Mutations on a Two-Helix Face: A Minibinder Against the TfoX C-Terminal Domain-Containing Protein from Deinococcus

Target sequence: MSVPDSASVALLLNLGDKSARMLSSVGIHTVGELRAVGPVEAYQRLQVMGERPSLTLLWAMVAGLRGEHWNTLGHKEKLSLQRQLTTE
Starting binder, the first parent: SRERSQREGEMKKIVAVRRRIAQFERKLQAFKARVADPSLSEEERRRERRRFRRYARFKMLLIRVGLSLVPDSPEGQALAAEFERIAAEYRAVR

Computed backbone of the complex, before any changes:
């Protein structure tokens, strides 16, 4: 059914080994940790560490935590997420 | 050998975090000096305050990365204290 919070983020829908290695570099290893930090902050952590994460990674994290494919995110929600990246 | 590689990777992560923090600290000091500059217009001063707040958030994010990497250590305690200080500065600047 759903991936448990103790599982590696690599096992989350939409994510894999590459995404997991990137998130590990900012101290996020498990689904539970990603949920607690949240996708927007996780993305921002990667940015401030000098990574250049794609917006697709942001969609993947948001949708993956819901158990949905990243391509199901609507345009309106994508704009809202992008606005959060640039807000104060 | 595997433990050595993992330890080296974590050392690089903490060193990278500290290098980034130092970079942002220099910028924060420059922005703070400009906010205090009496020759700035109100618009220029507001711009410098926004820059200060943005980079303070970047520093806070970097400290959170460090805390995730070394949560139970003297380094983590130092990072937590740094977080409290920059958070206080952030709240003091509109």
């Amino acid at each position: 059914m759903s991936v448990p919070d103790s599982a590696s983020v690599a096992l989350l829908l939409n994510l894999g080994d590459k995404s997991a290695r990137m998130l590990s570099s900012v101290g996020i290893h498990t689904v539970g940790e990603l949920r607690a930090v949240g996708p927007v902050e996780a993305y921002q952590r990667l940015q401030v560490m000098g990574e250049r994460p794609s917006l697709t990674l942001l969609w993947a994290m948001v949708a993956g935590l819901r158990g949905e494919h990243w391509n199901t995110l609507g345009h309106k929600e994508k704009l809202s997420l992008q606005r959060q990246l640039t807000t104060e | 050998s595997r433990e050595r590689s993992q330890r080296e990777g974590e050392m690089k992560k903490i060193v990278a975090v500290r290098r980034r923090i130092a970079q942002f600290e220099r910028k924060l000091q420059a922005f703070k000096a400009r906010v205090a500059d009496p020759s700035l217009s109100e618009e220029e001063r507001r711009r410098e305050r926004r820059r200060f707040r943005r980079y303070a958030r970047f520093k806070m994010l970097l400290i959170r990365v460090g805390l995730s990497l070394v949560p139970d250590s003297p380094e983590g305690q130092a990072l937590a204290a740094e977080f409290e200080r920059i958070a206080a500065e952030y709240r003091a600047v509109r």
Everything reported here, structures and outcomes alike, is computed by a model and has not been measured in a laboratory.

Trial 1. Problem: Valine 65 to arginine, on the binder's helix 2. What does a long, charged side chain do here? Solution: The mutation is predicted to be strongly damaging, so the parent stays. Val65 rests on the target's Val26 and Arg45; Arg65 lies against Met49 instead, and the modelled binder shifts. Binder Val17 loses Met49, and Leu61 loses Glu41 and Val48. A likely reason is that a second positive charge is unwelcome beside Arg45.

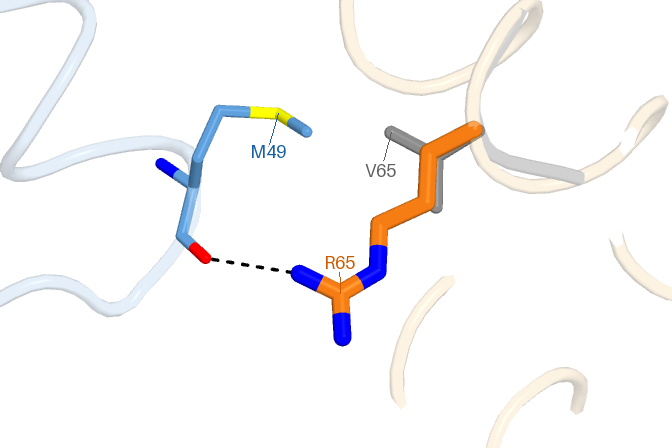
Valine 65 to arginine, with the old side chain in gray, the new one in orange and the target's Met49 in blue. Throughout, dashed lines are the polar contacts of just the one model drawn; some don't hold up in repeat predictions, and the text doesn't count them.

Trial 2. Problem: Lysine 13 to histidine, on helix 1. Does the exchange matter? Solution: It is predicted to be advantageous, and the mutant becomes the parent. Lys13 touches the target's Ser25, and so does His13. The only other change is that binder Leu61 now also reaches Arg45. These contacts explain the gain only thinly; perhaps the shorter, less charged side chain simply suits small, polar Ser25.

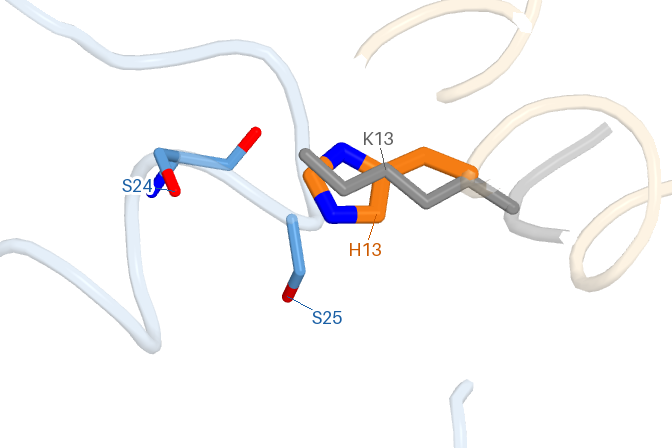
Lysine 13 to histidine, shown beside the target's Ser24 and Ser25.

Trial 3. Problem: Arginine 20 to phenylalanine, on helix 1. Can an aromatic ring replace this charged residue? Solution: No: the model expects the mutation to be strongly damaging, and the parent is kept. Arg20 hydrogen-bonds to the backbone of the target's Val48 and lies along Met49. Phe20 sits against Glu41, Gln44, Arg45 and Val48, but in a different modelled pose. Phenylalanine's side chain cannot hydrogen-bond in arginine's place, which probably contributes.

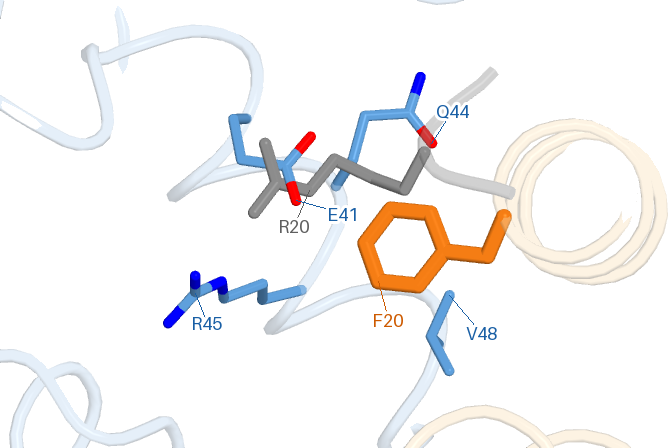
Arginine 20 to phenylalanine, drawn with the target's Glu41, Gln44, Arg45 and Val48.

Trial 4. Problem: Two mutations together: glutamate 10 to asparagine on helix 1, and leucine 61 to isoleucine on helix 2. What does the pair do? Solution: The pair is predicted to be advantageous and becomes the new parent. Glu10 has no steady contact with the target, whereas Asn10 hydrogen-bonds to His29. Ile61 keeps Leu61's contacts with Gln44, Arg45 and Val48 but gives up Glu41, which binder Arg64 now covers. The added polar contact may help, though the two mutations are not separated.

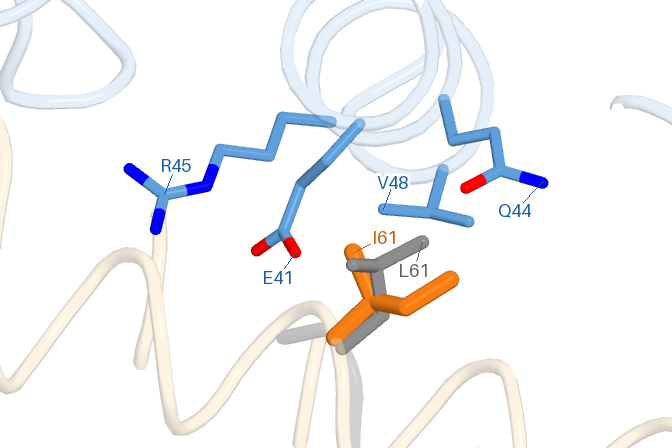
Leucine 61 to isoleucine, near the target's Glu41, Gln44, Arg45 and Val48.

Trial 5. Problem: Valine 17 to alanine, on helix 1. How much does trimming this side chain cost? Solution: Very little; the mutation is predicted to be tolerated, with no clear change, and the parent stays. Val17 touches the target's Met49, and Ala17 still does. Binder Val65 also comes to rest on Met49, which may make up for the lost bulk.

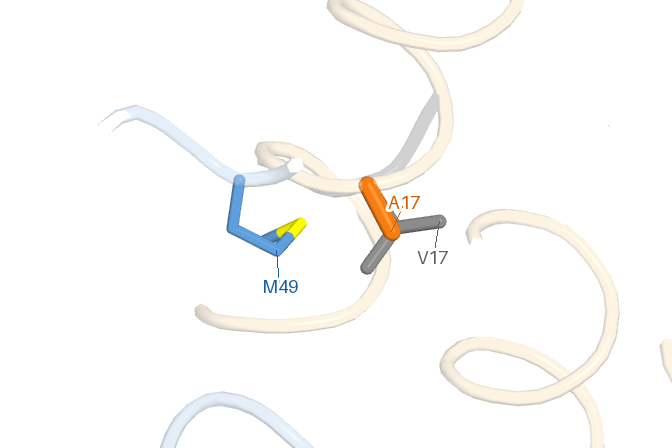
Valine 17 to alanine, facing the target's Met49.

Trial 6. Problem: Alanine 30 to glutamate on helix 1, with phenylalanine 58 to lysine on helix 2. What follows from adding two charges? Solution: Together they are predicted to be tolerated, leaving the outcome about level and the parent in place. Residue 30 has no steady target contact before or after. Phe58 lies against the target's Val48, and Lys58 does too, presumably through the oily stretch of its chain.

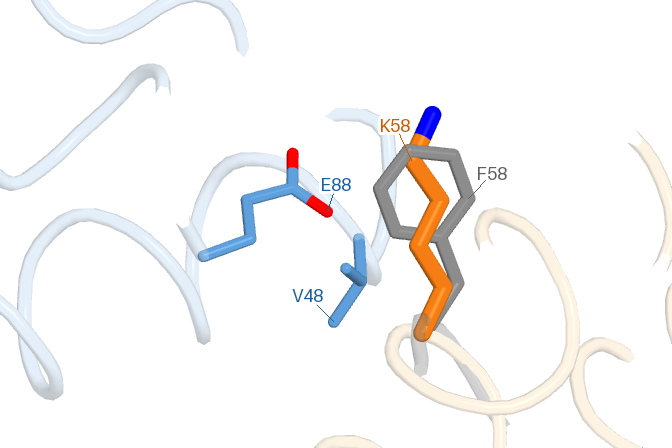
Phenylalanine 58 to lysine, with the target's Val48 and Glu88.

Trial 7. Problem: Glycine 9 to glutamate, on helix 1. Does a new side chain find a use? Solution: Apparently not, but it does no harm: the mutation is predicted to be tolerated, and the parent is unchanged. Gly9 has no steady contact with the target, and Glu9 only grazes Ser24. So slight a contact would be expected to change little.

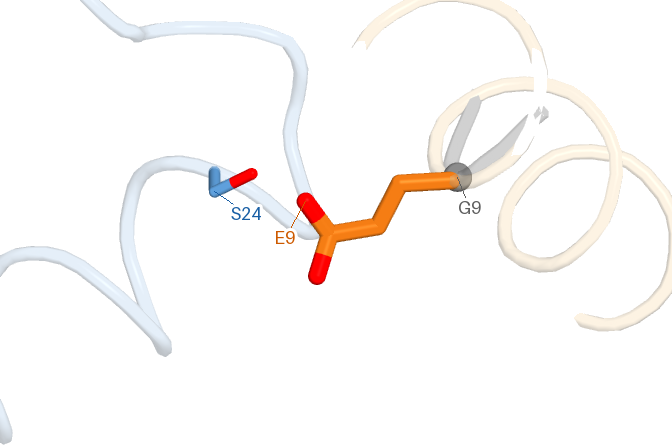
Glycine 9 to glutamate, near the target's Ser24.

Trial 8. Problem: Valine 17 to leucine on helix 1, and isoleucine 61 to phenylalanine on helix 2. Does more oily bulk help? Solution: The pair is predicted to be strongly damaging, so the parent remains. Leu17 keeps Val17's contact with the target's Met49. Phe61 drops Ile61's contact with Gln44 and adds Val26 and Met49, but the pose shifts: Gln6 loses His29, His13 loses Ser25 and Arg20 loses Met49. Extra size may be crowding the helices out of place; which mutation is responsible stays open.

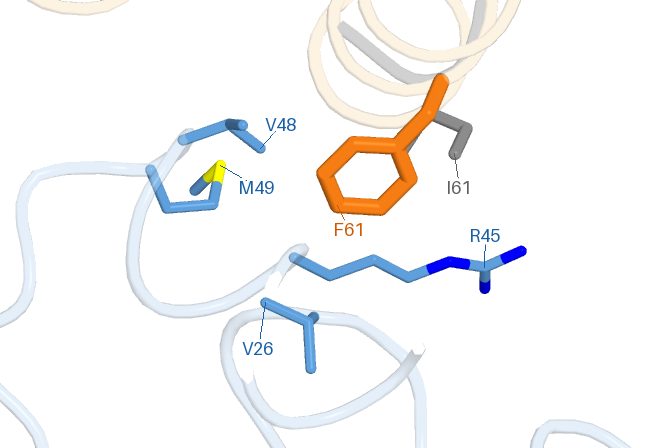
Isoleucine 61 to phenylalanine, among the target's Val26, Arg45, Val48 and Met49.

Trial 9. Problem: Phenylalanine 58 to tyrosine, on helix 2. What does one added hydroxyl do? Solution: This mutation is predicted to be tolerated, the outcome barely moving, and the parent is retained. Phe58 and Tyr58 both lie against the target's Val48. The aromatic ring is preserved, and the hydroxyl makes no new contact, which fits the neutral result.

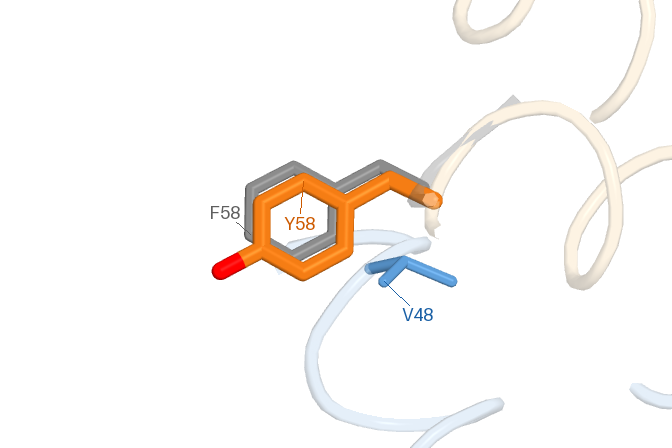
Phenylalanine 58 to tyrosine, against the target's Val48.

Trial 10. Problem: Leucine 62 to alanine and leucine 69 to lysine, both on helix 2. Can the helix do without these two leucines? Solution: Losing both is predicted to be strongly damaging, and the parent stands. Leu62 covers the target's Val48 and Met49, while Leu69 touches Gly27. For the double mutant the model settles on no reliable placement, so there are no new contacts to compare. Less oily surface is a plausible cause, but the share of each mutation is unknown.

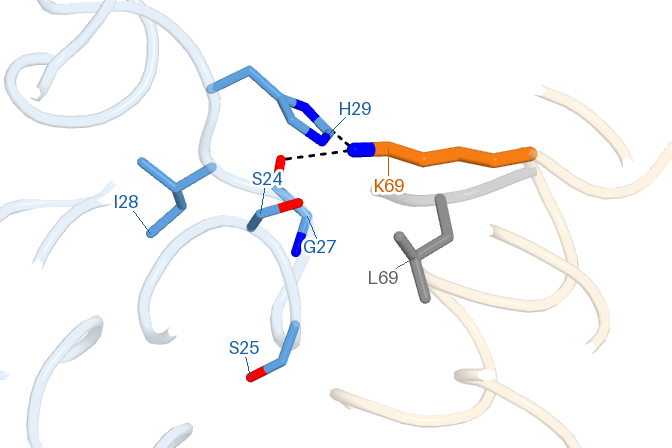
Leucine 69 to lysine, in the region of the target's Ser24, Ser25, Gly27, Ile28 and His29.

Trial 11. Problem: Isoleucine 61 to arginine and serine 68 to glutamate, both on helix 2. Do opposite charges improve the fit? Solution: On the contrary, the pair is predicted to be strongly damaging, and the parent is not replaced. Ile61 rests on the target's Gln44, Arg45 and Val48. Arg61 keeps those and adds salt bridges to Glu41 and Glu88 and a hydrogen bond to Gln44. Glu68, however, only brushes the area where Ser68 touches Gly27 and hydrogen-bonds to Arg45, and Arg64 loses its packing on Glu41. The new salt bridges evidently do not compensate, perhaps because burying charge is costly.

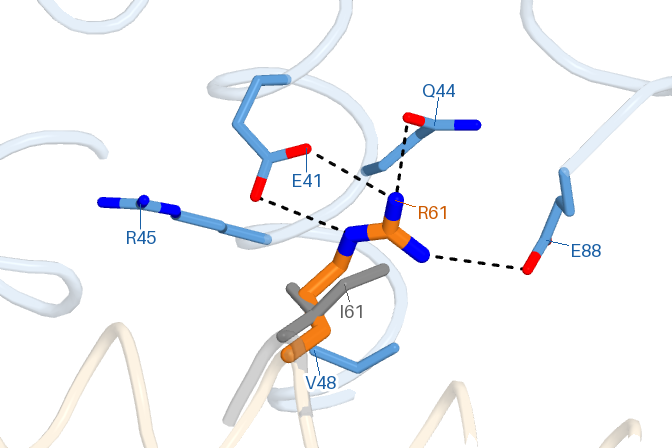
Isoleucine 61 to arginine, surrounded by the target's Glu41, Gln44, Arg45, Val48 and Glu88.

Trial 12. Problem: Arginine 20 to lysine and phenylalanine 24 to tryptophan, both on helix 1. Is keeping the positive charge at 20 enough? Solution: Seemingly not; the pair is predicted to be plainly damaging, and the parent carries on. Arg20 hydrogen-bonds to the backbone of the target's Val48 and lies on Val48 and Met49, whereas Lys20 keeps only Met49. Residue 24 grazes Val48 either way. The missing hydrogen bond is the likelier reason, though the mutations were not tried apart.

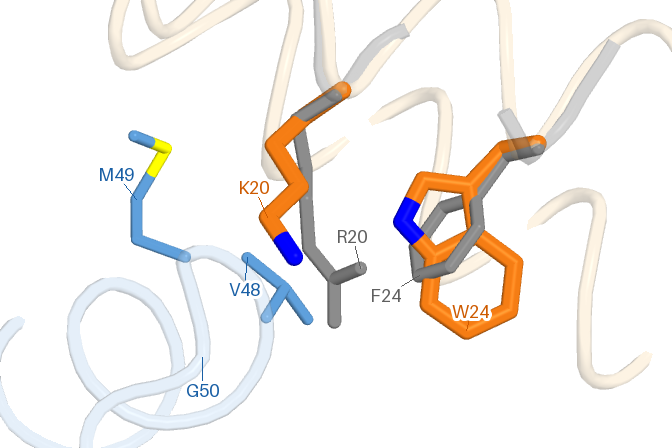
Arginine 20 to lysine and phenylalanine 24 to tryptophan, with the target's Val48, Met49 and Gly50.

Trial 13. Problem: Arginine 57 to methionine and leucine 62 to phenylalanine, both on helix 2. What happens when a charge goes and a ring arrives? Solution: The combination is predicted to be strongly damaging, leaving the parent as it was. Arg57 lies along the target's Glu88, and Leu62 on Val48 and Met49. No dependable pose is modelled for the mutant, so contacts cannot show the cause. Methionine does remove a charge that suits Glu88, but either mutation could be to blame.

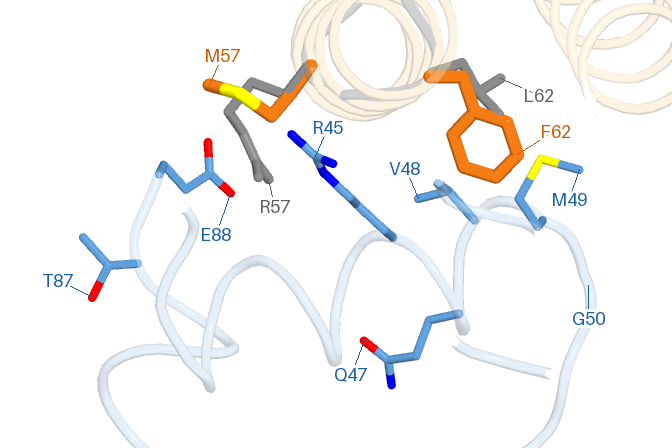
Arginine 57 to methionine and leucine 62 to phenylalanine, with target residues including Val48, Met49 and Glu88.

Trial 14. Problem: Glutamine 6 to leucine on helix 1, and leucine 62 to phenylalanine on helix 2. How does this pairing fare? Solution: It is predicted to be strongly damaging, and the parent holds. Both new side chains keep the old contacts: residue 6 with the target's His29, residue 62 with Val48 and Met49. The losses are next door, where Ile61 leaves Gln44 and Arg64 no longer packs on Glu41. The bulkier ring may be displacing its neighbors, but the pair leaves this unproven.

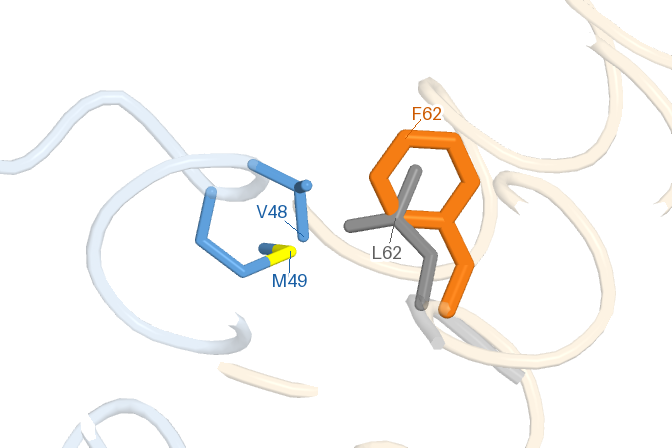
Leucine 62 to phenylalanine, over the target's Val48 and Met49.

Trial 15. Problem: Serine 68 to aspartate, on helix 2. Does a short acid work at this position? Solution: It is predicted to be tolerated, no better and no worse, so the parent stays. Ser68 touches the target's Gly27 and hydrogen-bonds to Arg45; Asp68 forms a salt bridge with Arg45 instead. The Gly27 contact goes, as does Arg64's packing on Glu41. The attraction of opposite charges may balance those losses.

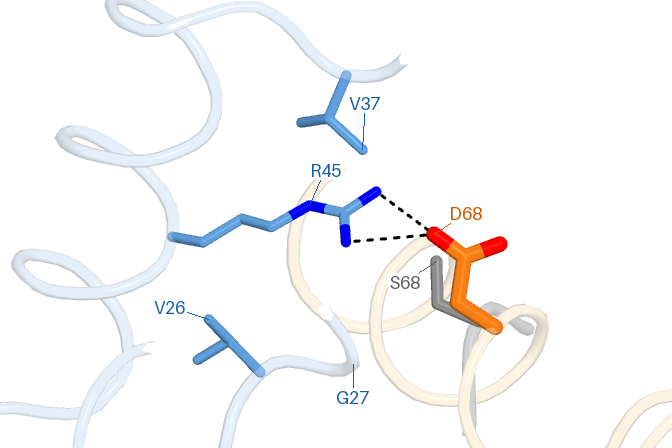
Serine 68 to aspartate, near the target's Val26, Gly27, Val37 and Arg45.

Trial 16. Problem: Valine 17 to isoleucine on helix 1, and arginine 64 to lysine on helix 2. Are two such conservative swaps safe? Solution: Not by this model: the pair is predicted to be strongly damaging, and the parent is kept. Ile17 holds Val17's contact with the target's Met49. Lys64 keeps Arg64's salt bridge with Glu41 but not its packing there, and Ser68 loses both Gly27 and Arg45. Lysine's slimmer end group may cover Glu41 less well, yet neither mutation is isolated.

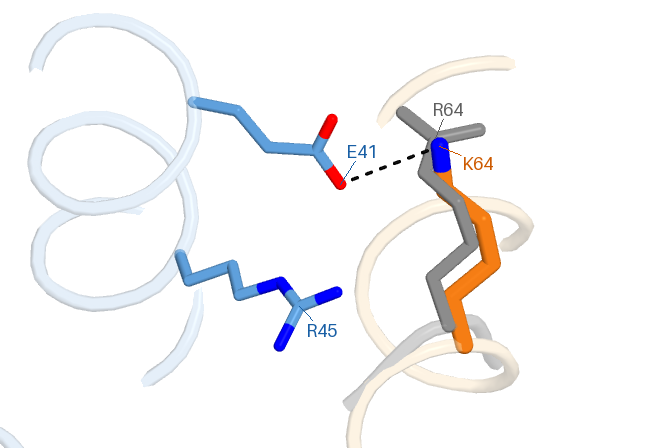
Arginine 64 to lysine, beside the target's Glu41 and Arg45.

The overall best is therefore the parent set in trial 4, which carries lysine 13 to histidine, glutamate 10 to asparagine and leucine 61 to isoleucine. It is predicted to be better than the starting binder.
Final design: SRERSQREGNMKHIVAVRRRIAQFERKLQAFKARVADPSLSEEERRRERRRFRRYARFKMILIRVGLSLVPDSPEGQALAAEFERIAAEYRAVR

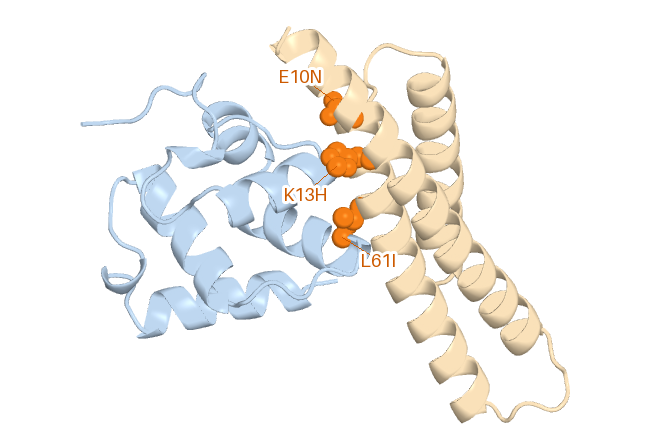
The whole final complex, with the target in pale blue, the binder in pale orange and the side chains that differ from the start as orange spheres.

What this target wants from a binder. The predictions favor a mostly oily strip on helix 2 facing the target's Val26, Val48 and Met49. Position 65 favors valine over arginine. Position 61 favors a medium-sized aliphatic residue; phenylalanine and arginine there appear only in failed pairs. Leucine is the safe choice at 62 and 69, although no trial tests either alone. Position 58 is forgiving, accepting phenylalanine, tyrosine or, alongside another mutation, lysine.

Around this strip, polar groups need matching partners. Arginine is favored at 20, for Val48's backbone, and the predictions also support keeping it at 57 and 64, near Glu88 and Glu41. Serine or aspartate suits 68, facing Arg45. On helix 1, histidine at 13 is favored beside Ser25, asparagine at 10 may help by reaching His29, and a small residue is enough at 17. What to avoid, on these predictions, is positive charge at 65 near Arg45, loss of arginine at 20, and added bulk at 61 or 62, with the last warning resting on paired mutations only.